Minibinder variants against a viral tail protein

The target is a tail protein known from viral metagenome sequence, and the chain used here may be only one domain of it. The binder is a 74-residue minibinder with a short strand followed by three helices.

Target sequence: MFSRAHRHVVNARFPEVIHVDASVRIAQDTLGAVALSMPVFPAVASTSTSDSTEIAFYGDGRNETIYLSPSAPTTVISVSGTVEGYVKTIVAGNGNLTIRRNSDILLNQPTANPDFAMAENDVLKLLCIADGKVQEITRVIALA

Starting binder sequence: QPNYVLLTDPEDRERNRQGDALARRIREAGRVSDEAVDEALELAAQMSPEQGRHFLELVISVLQEIAERARRAQ

Modelled complex:
């Protein structure tokens, strides 16, 4: 006699897979419950000036556009959540955003003048080339 | 809901590095233990709410990868 519960168990065909699936499901339920209980806030930049900001990317999209409007002058010096082959397009929502060339952020400009001070509506398109590493594809400078 | 967080405080950046390292350890181990879940929860508690939520969602996605790999190995 097969019940709906037996059908679900039978579909997990191998003991090894059943143990992994069960462990994963229990862990996901636990972590998910905590994640859902956390307050959801808009991404808001610090109200204080920073020259050591990191962008931690969390999206699954292979090609995402991200609008950044820091409330205080902000210089980005590192990135994380970079999956090789993904593209992150940054649009400056105000004049507070600077991206600094370094060994992890390979902008098309000299290391002696490393800062791309983005004006409102400037665009920077970045290729994720490794974990924590991006390379500039192109930029668009908004004209007045 | 934005798909990024700006991490300005050095302590938040350090916690992000720790979170990425934990997620990597879980992925490389190919399995999840109660200890790893507890570590993830303890680390998320030290993060801002937005950072913590995104970190836990990262771990959840790593767990899905592990389950998918196990099924393909059969």
């Amino acid at each position: 006699m097969f019940s709906r519960a037996h059908r679900h168990v039978v579909n997990a065909r191998f003991p090894e897979v059943i143990h992994v699936d069960a462990s994963v499901r229990i862990a996901q339920d636990t972590l998910g419950a905590v994640a859902l209980s956390m307050p959801v806030f808009p991404a808001v930049a610090s109200t204080s000036t920073s020259d050591s900001t990191e962008i931690a990317f969390y999206g699954d999209g292979r090609n995402e556009t991200i609008y950044l409007s820091p409330s205080a002058p902000t210089t980005v010096i590192s990135v994380s959540g970079t999956v090789e082959g993904y593209v992150k397009t940054i649009v400056a929502g105000n004049g507070n955003l600077t991206i600094r060339r370094n060994s992890d952020i390979l902008l098309n400009q000299p290391t002696a003048n490393p800062d791309f001070a983005m004006a409102e509506n400037d665009v920077l398109k970045l290729l994720c080339i490794a974990d924590g590493k991006v390379q500039e594809i192109t930029r668009v400078i908004a004209l007045a | 809901q934005p798909n990024y967080v700006l991490l300005t405080d050095p302590e938040d950046r350090e916690r992000n590095r720790q979170g990425d390292a934990l997620a990597r350890r879980i992925r490389e181990a190919g399995r999840v233990s109660d200890e790893a879940v507890d570590e993830a929860l303890e680390l998320a508690a030290q993060m801002s709410p937005e950072q913590g939520r995104h970190f836990l969602e990262l771990v959840i996605s790593v767990l899905q990868e592990i389950a998918e790999r196990a099924r393909r190995a059969q």

The starting binder covered a mixed surface. Its strand ran alongside the target strand from Thr53 to Phe57, forming backbone hydrogen bonds there, while Ile66 and Leu68 offered nonpolar surface nearby. Its last two helices lay over a greasy stretch of target helix that included Val20, Val24, Ala27, Leu31 and Val34, and reached the loop from Met38 to Phe41. Acidic target residues were scattered around this surface: Asp21, Glu54, Glu64 and Asp131.

The structures and the outcomes were all computed, not measured. Each effect came from setting a structure prediction model's rating of the variant's interface beside that of the current lead, which at first was the starting binder.

Variant 1. The binder bearing F55H and L63E was predicted to stick to the target worse than the current lead. Both positions are on helix 3. Phe55 had only grazed the target's Tyr58, while Leu63 lay against the target's Val24, Ala27 and Gln28. The variant's placement was not predicted reliably, so its new contacts can't be read. A likely reason is that Glu63 would have put a charge beside nonpolar Val24 and Ala27. Neither mutation was kept.

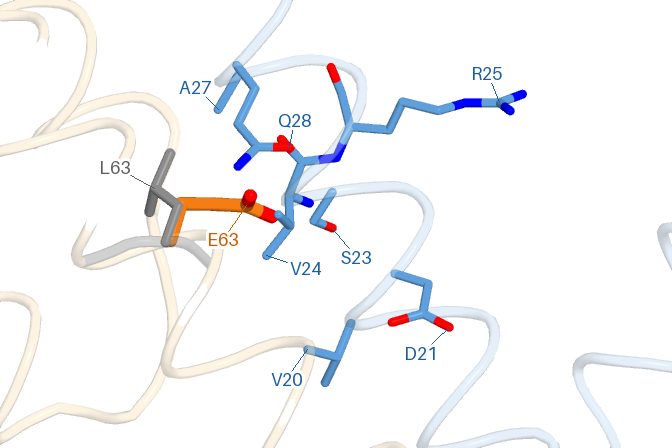
L63E with the variant laid onto the earlier pose, showing the old side chain in gray, the new one in orange and target residues including Val24, Ala27 and Gln28 in blue. Each close-up shows one of several predicted models, with close polar atoms joined by dashes; the text counts only contacts that most of the models share.

Variant 2. N3S and H54E together made predicted binding much weaker. Asn3, in the loop before the strand, shared backbone hydrogen bonds with the target's Tyr58 and Gly59 and also hydrogen-bonded to its Glu64. His54, on helix 3, rested against Tyr58. No trustworthy arrangement emerged for Ser3 or Glu54. Ser is shorter than Asn and may not have reached Glu64, but the two mutations were not separated. The lead did not change.

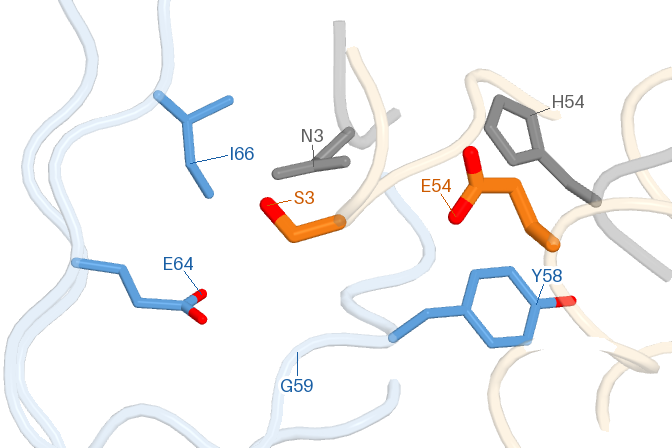
N3S and H54E, with the target's Tyr58, Gly59, Glu64 and Ile66.

Variant 3. With L6F and A67E, the variant's engagement with the target likely faded, and by a wide margin. Leu6, on the binder's strand, nestled among the target's Thr53, Ile55 and Leu68. Ala67, on helix 3, touched the target's Val24. The model gave no dependable view of either replacement. Phe is larger than Leu, and the added bulk may not have fitted at position 6. Both original residues stayed in the lead.

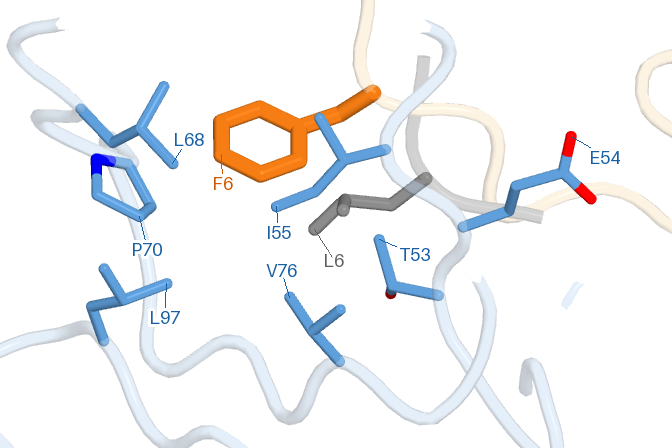
L6F, with the target's Thr53, Glu54, Ile55 and Leu68 among the residues drawn.

Variant 4. When A40V, G52A and H54W were put into the binder, predicted affinity for the target fell. Ala40, on helix 2, had been only loosely near the target's Leu31. On helix 3, Gly52 was similarly close to Met38, and His54 lay against Tyr58. The variant's pose was too uncertain to show what the new side chains did. The earlier contacts don't explain the drop, and no one mutation can be blamed. The set was dropped.

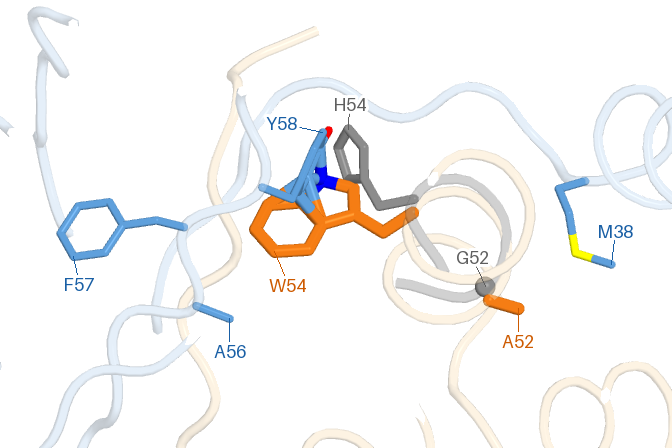
H54W and G52A, with the target's Met38, Ala56, Phe57 and Tyr58.

Variant 5. Once N3H and Y4M were in the sequence, affinity was expected to be far lower. Asn3 held backbone hydrogen bonds with the target's Tyr58 and Gly59 and another bond to Glu64. Tyr4, at the start of the strand, covered Phe57, Ile66 and Leu68, and its side chain hydrogen-bonded to the backbone of Tyr67. The new contacts could not be resolved. Met is nonpolar and could not have replaced Tyr4's hydrogen bond, which may have contributed. The lead kept Asn3 and Tyr4.

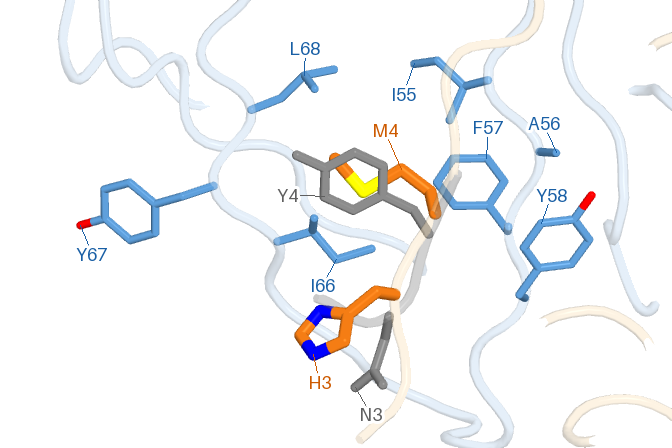
Y4M and N3H, with the target's Phe57, Tyr58, Ile66, Tyr67 and Leu68 among the residues drawn.

Variant 6. Following V5W and G52Y, the binder–target complex showed badly impaired binding in the prediction. Val5, on the strand, shared backbone hydrogen bonds with the target's Ala56, and its side chain met Tyr58. Gly52, on helix 3, sat at the edge of contact with Met38. No reliable pose was found for the variant. Both replacements are much bulkier than the originals, and that size was probably hard to accommodate. The lead stayed as it was.

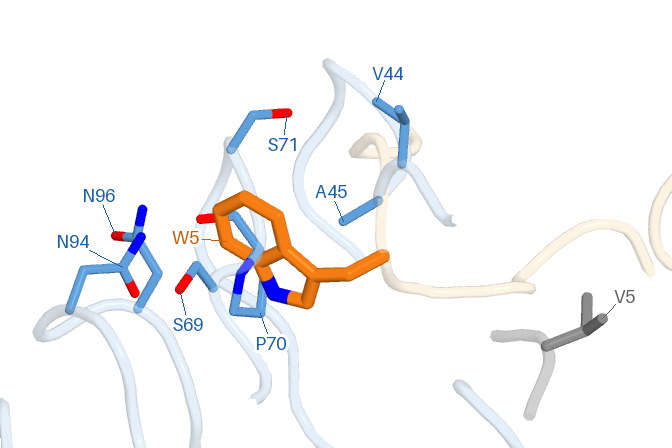
V5W with the variant laid onto the earlier pose, and the target's Ser69, Pro70 and Asn94 among the residues drawn.

Variant 7. The binder bearing V5I, D20Q, D38A and H54W was predicted to stick to the target better than the current lead. Ile5 kept Val5's backbone bonds to the target's Ala56 and its contact with Tyr58. On helix 1, Asp20 had barely neared Ser80, whereas Gln20 settled against it. Position 38, on helix 2, faced no target residue before or after. Trp54 still met Tyr58, as His54 had. Gln20 is polar without being charged, which may have suited Ser80, but the credit can't be divided. H54W had also appeared in a weaker set, so its surroundings mattered. All four mutations became part of the lead.

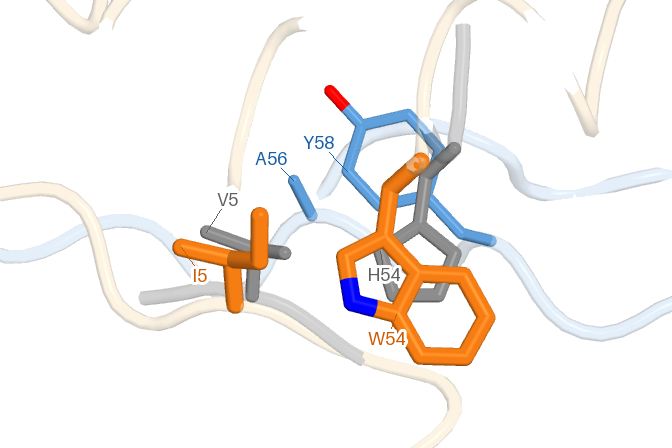
V5I and H54W, with the target's Ala56 and Tyr58.

Variant 8. N16R and Q20F made predicted binding much weaker. Both positions are on helix 1. Asn16 hydrogen-bonded to the target's Glu54, Tyr58 and Ser80, and Gln20 lay against Ser80. The prediction could not place Arg16 or Phe20 with any certainty. Phe is nonpolar and probably a poorer partner for polar Ser80, though N16R may have done as much harm. Asn16 and Gln20 remained in the lead.

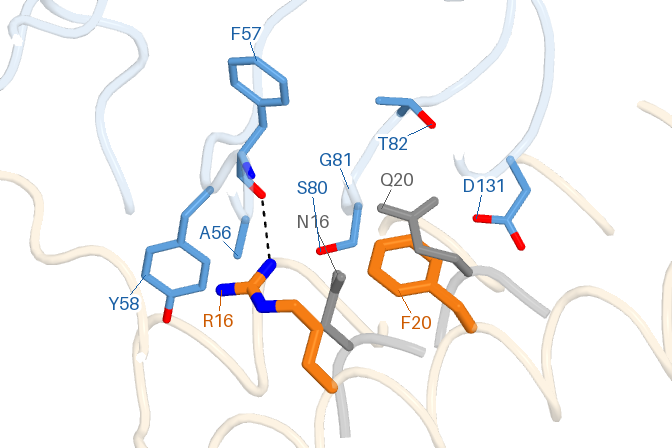
Q20F and N16R, with the target's Phe57, Tyr58, Ser80 and Asp131 among the residues drawn.

Variant 9. With R24N and W54V, the variant's engagement with the target likely intensified. Arg24, on helix 1, had formed a salt bridge with the target's Asp131, while Asn24 hardly reached it. On helix 3, Val54 still touched Tyr58, as Trp54 had. Elsewhere, the binder's Asn3 lost its bond to Glu64 and Leu63 its contact with Val24. These changes don't explain the gain, though they suggest that the salt bridge to Asp131 was not essential. Both mutations were carried forward.

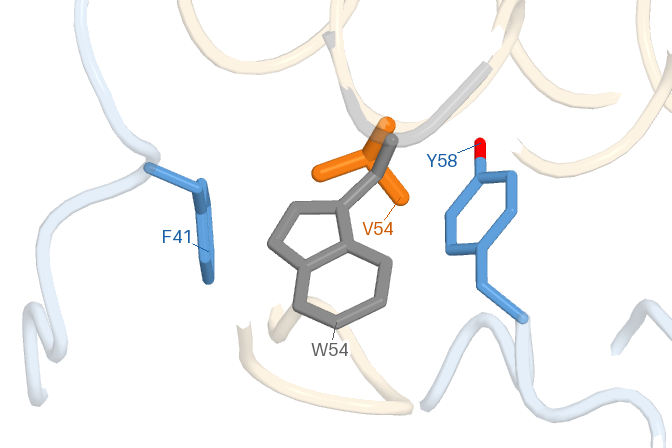
W54V, with the target's Phe41 and Tyr58.

Variant 10. When L6H and R13Q were put into the binder, predicted affinity for the target fell sharply. On the strand, Leu6 lay among the target's Thr53, Ile55 and Leu68. On helix 1, Arg13 formed a salt bridge with Glu54, and its side chain hydrogen-bonded to the backbone of Ser52. The replacements had no readable contacts. Gln has no charge to answer acidic Glu54, a plausible part of the loss, but polar His6 was present too. The lead kept Leu6 and Arg13.

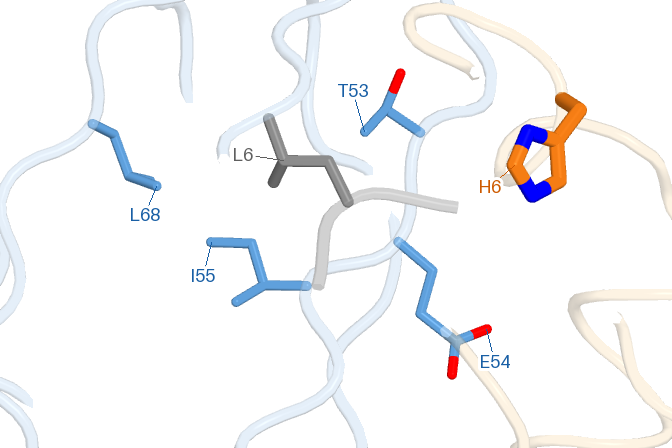
L6H with the variant laid onto the earlier pose, and the target's Thr53, Glu54, Ile55 and Leu68.

Variant 11. Once A40V, S48P and V54W were in the sequence, affinity was expected to be higher. On helix 2, Val40 made firm contact with the target's Leu31, which Ala40 had only approached. Position 48, in a loop, met nothing on the target either way. On helix 3, Val54 had touched Tyr58, while Trp54 spread across Ala56, Phe57 and Tyr58. The wider nonpolar contact may have outweighed hydrogen bonds lost from the binder's Asn3 to Gly59 and from Asn16 to Tyr58. The three mutations entered the lead together.

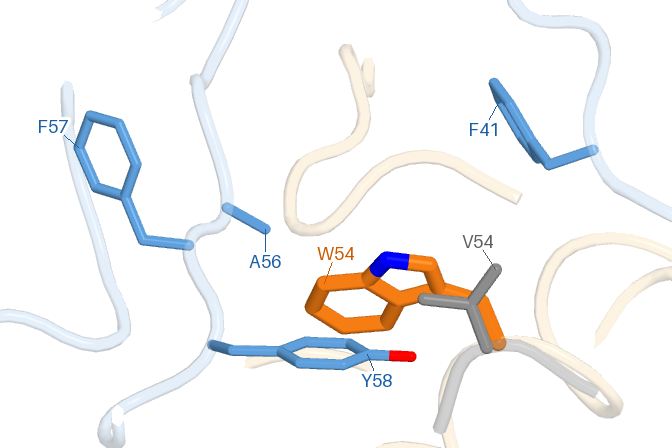
V54W, with the target's Phe41, Ala56, Phe57 and Tyr58.

Variant 12. Following R17Y, V37W and Q74Y, the binder–target complex showed severely impaired binding in the prediction. Arg17, on helix 1, made a salt bridge with the target's Glu54. Val37, on helix 2, rested on Ala27, and Gln74, in the tail after helix 3, on Val17. The model offered no pose worth interpreting. Tyr17 could not have kept the charge pairing with Glu54, a possible factor among three untested separately. None of the mutations was retained.

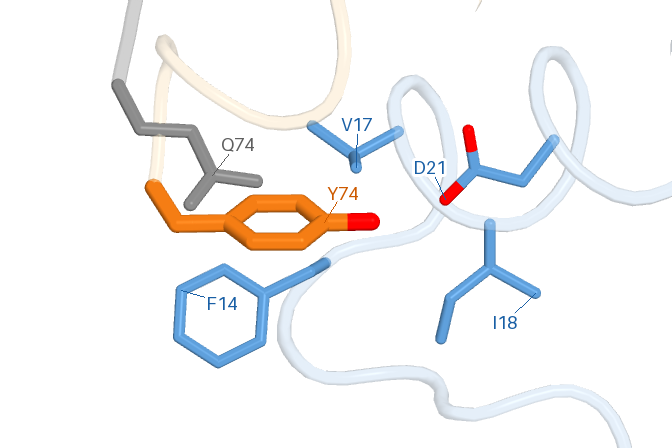
Q74Y with the variant laid onto the earlier pose, and the target's Phe14, Val17, Ile18 and Asp21.

Variant 13. The binder bearing N16D and N24S was predicted to stick to the target far worse than the current lead. On helix 1, Asn16 had hydrogen-bonded to the target's Glu54 and Ser80. Asp16 bonded to Tyr58 and Ser80 instead, but sat close to Glu54. Asn24 had been only near Asp131, and Ser24 had no lasting contact. The binder's Arg13 also lost its salt bridge with Glu54. Repulsion between two negative charges, Asp16 and Glu54, was a likely cost. The lead was unchanged.

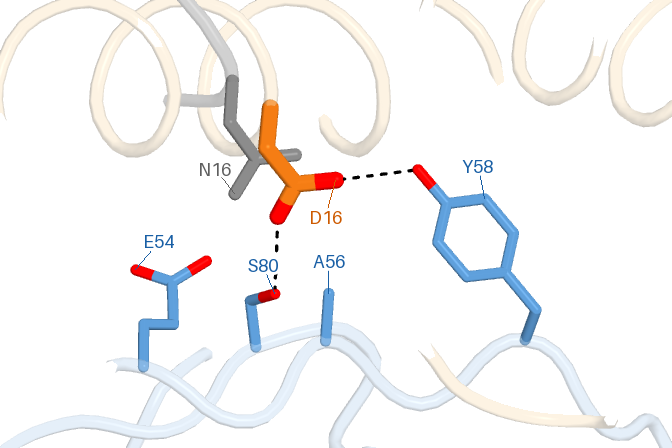
N16D, with the target's Glu54, Ala56, Tyr58 and Ser80.

Variant 14. N16Y, V32N, R53S and L63M made predicted binding much weaker. Asn16 bonded to the target's Glu54 and Ser80, and Val32, in the loop before helix 2, sat among Ser23, Val24 and Ala27. On helix 3, Arg53 lay along Ala35, Met38 and Val40, its side chain hydrogen-bonding to the backbone of the first two, and Leu63 touched Ala27 and Gln28. No dependable contacts were available afterward. Ser53 was probably too short to span what Arg53 had covered, but four changes came at once. All were discarded.

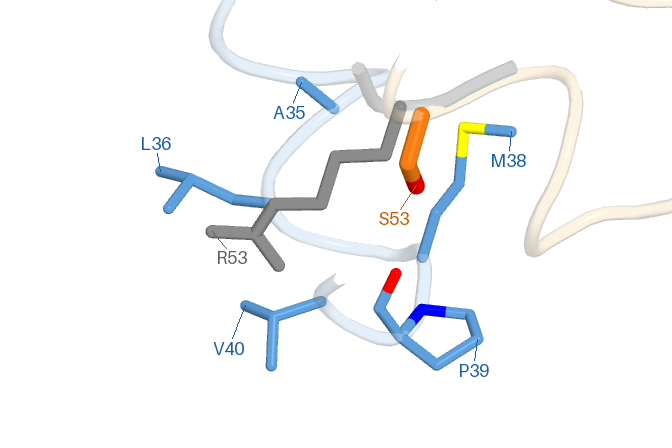
R53S with the variant laid onto the earlier pose, and the target's Ala35, Leu36, Met38, Pro39 and Val40.

Variant 15. With N16L, R53L and S61T, the variant's engagement with the target likely faded, again by a large amount. All three residues had been hydrogen-bonding: Asn16 to the target's Glu54 and Ser80, Arg53 to the backbone of Ala35 and Met38, and Ser61, also on helix 3, to Asp60. The variant could not be placed reliably. Leu cannot hydrogen-bond through its side chain, so N16L and R53L probably gave up those links. The lead kept its polar residues.

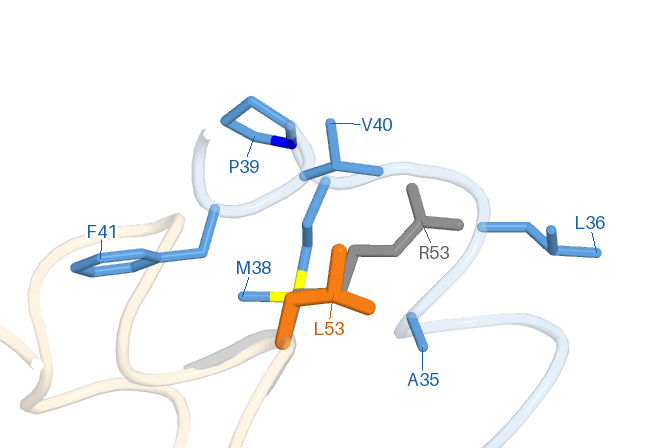
R53L with the variant laid onto the earlier pose, and the target's Ala35, Met38, Val40 and Phe41 among the residues drawn.

Variant 16. When Q1E and R27K were put into the binder, predicted affinity for the target fell steeply. Gln1, at the front end, had only skimmed the target's Phe41 and Tyr58, and Arg27, on helix 1, Gly59. Their replacements held no steady contact. Farther away, the binder's Arg13 lost its salt bridge with Glu54 and its bond to Ser78, and Gln20 its bond to the backbone of Phe57. Those losses match the direction of the result, but why two peripheral changes should cause them is unclear. Neither was kept.

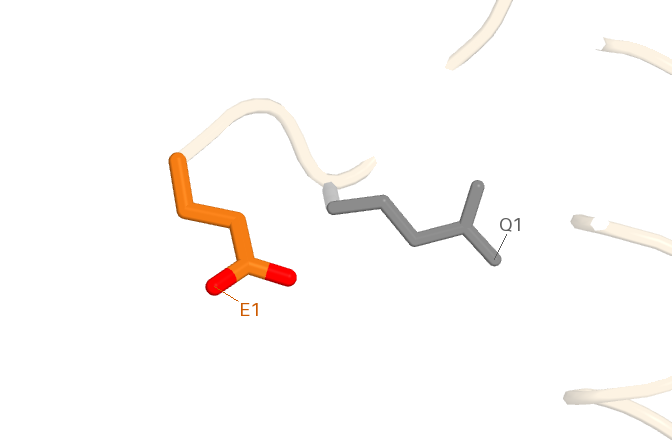
Q1E with the old binder laid onto the new pose, where no target residue is close enough to be drawn.

Variant 17. Once P49A and E50N were in the sequence, affinity was expected to be far lower. Both residues are at the start of helix 3. Ala49 still met the target's Pro39, as Pro49 had. Glu50 had touched Pro39 and Phe41, while Asn50 kept only Phe41. The binder's Ile5 also lost contact with Phe41. These are modest changes beside so large a drop, and the contacts don't account for it. Pro49 and Glu50 stayed.

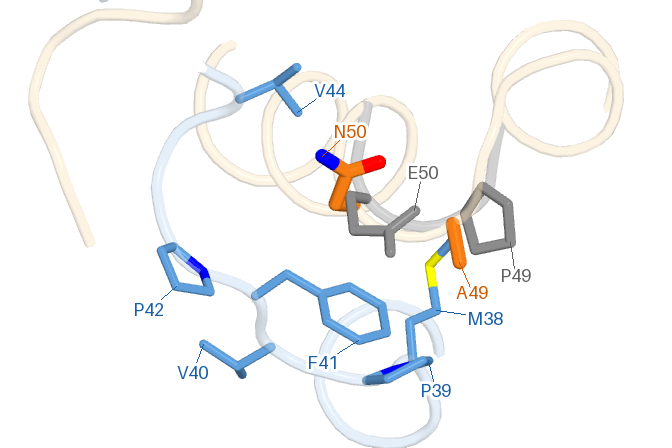
E50N and P49A, with the target's Met38, Pro39, Val40 and Phe41 among the residues drawn.

Variant 18. Following D34P and R71Y, the binder–target complex showed improved binding in the prediction. Position 34, on helix 2, had no target contact before or after. On helix 3, Arg71 had formed a salt bridge with the target's Asp21, whereas Tyr71 rested on Val17. The binder's Val37 also gained contact with Leu31, Gln51 with Phe41, and Glu57 a hydrogen bond from its backbone to Tyr58. Tyr's aromatic ring may have suited nonpolar Val17 well enough to offset the lost charge pair, though D34P could have contributed. Both mutations joined the lead.

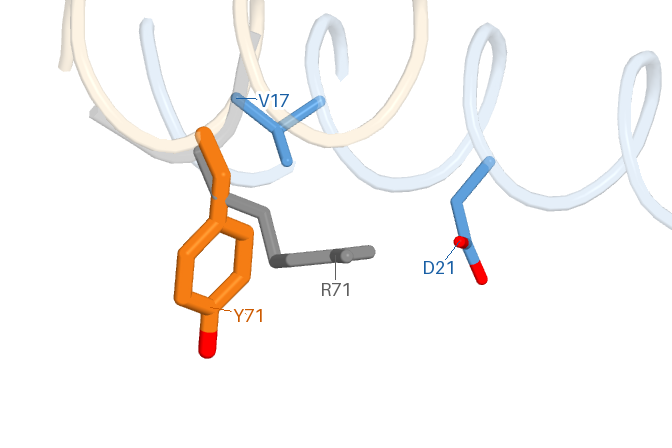
R71Y, with the target's Val17 and Asp21.

Variant 19. The binder bearing E14A and G52A was predicted to stick to the target worse than the current lead. Glu14, on helix 1, had no steady target contact, and neither did Ala14. On helix 3, Ala52 gained a contact with the target's Met38, which Gly52 had only neared. Meanwhile the binder's Val37 lost Leu31, Glu50 lost Val40 and Gln51 lost Phe41. The small extra bulk of Ala52 may have disturbed its neighbors, but E14A was not tested alone. The lead stayed put.

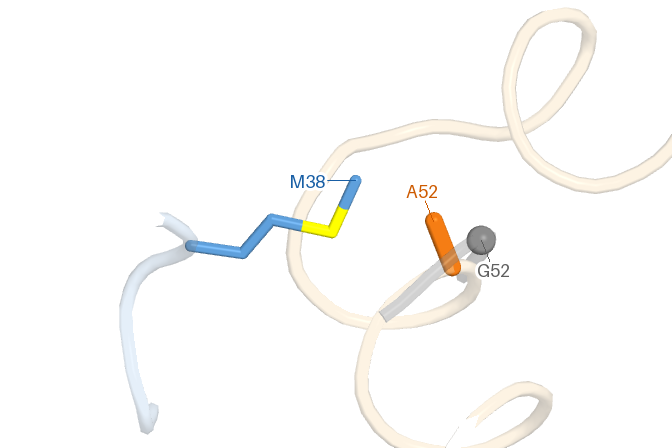
G52A, with the target's Met38.

The best design overall was therefore variant 18, which also carried the mutations kept from variants 7, 9 and 11. It was predicted to bind far better than the starting binder.

Final binder sequence: QPNYILLTDPEDRERNRQGQALANRIREAGRVSPEAVAEVLELAAQMPPEQGRWFLELVISVLQEIAERAYRAQ

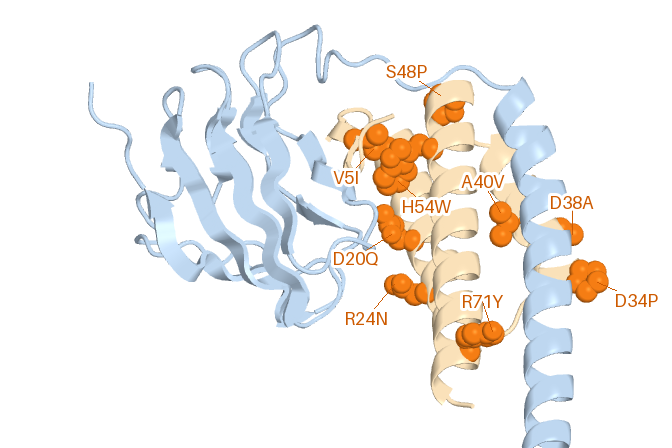
The whole final complex, with the target in pale blue, the binder in pale orange and the side chains that differ from the start as orange spheres.

What this target wants from a binder, as far as the predictions go, is a strand that pairs with its own, nonpolar helix faces and a few well-placed polar groups. On the strand, they favor Tyr4, a modest aliphatic residue at position 5 and Leu6. Trp5, Phe6 and His6 all appeared in much weaker variants. Along the target's helices, nonpolar side chains at positions 32, 37, 40, 41, 59 and 63 carry much of the contact, and a charge at 63 is best avoided. Position 54 favors a nonpolar residue beside Tyr58. Both Trp and Val appeared there in improved variants, so their order remains unsettled.

Among the polar positions, Asn16 stands out: Arg, Asp, Tyr and Leu there all accompanied large losses, though always with other mutations. Arg13 suits acidic Glu54, and Arg53 suits the backbone around Ala35 and Met38, but neither was tested alone. Not every charge pair is worth protecting, since the improved variants gave up those with Asp131 and Asp21. Gly52 is best left small, as both Ala and Tyr came with weaker predictions. Finally, positions that hardly touch the target still deserve caution, because changes at the binder's edge also coincided with a large predicted loss.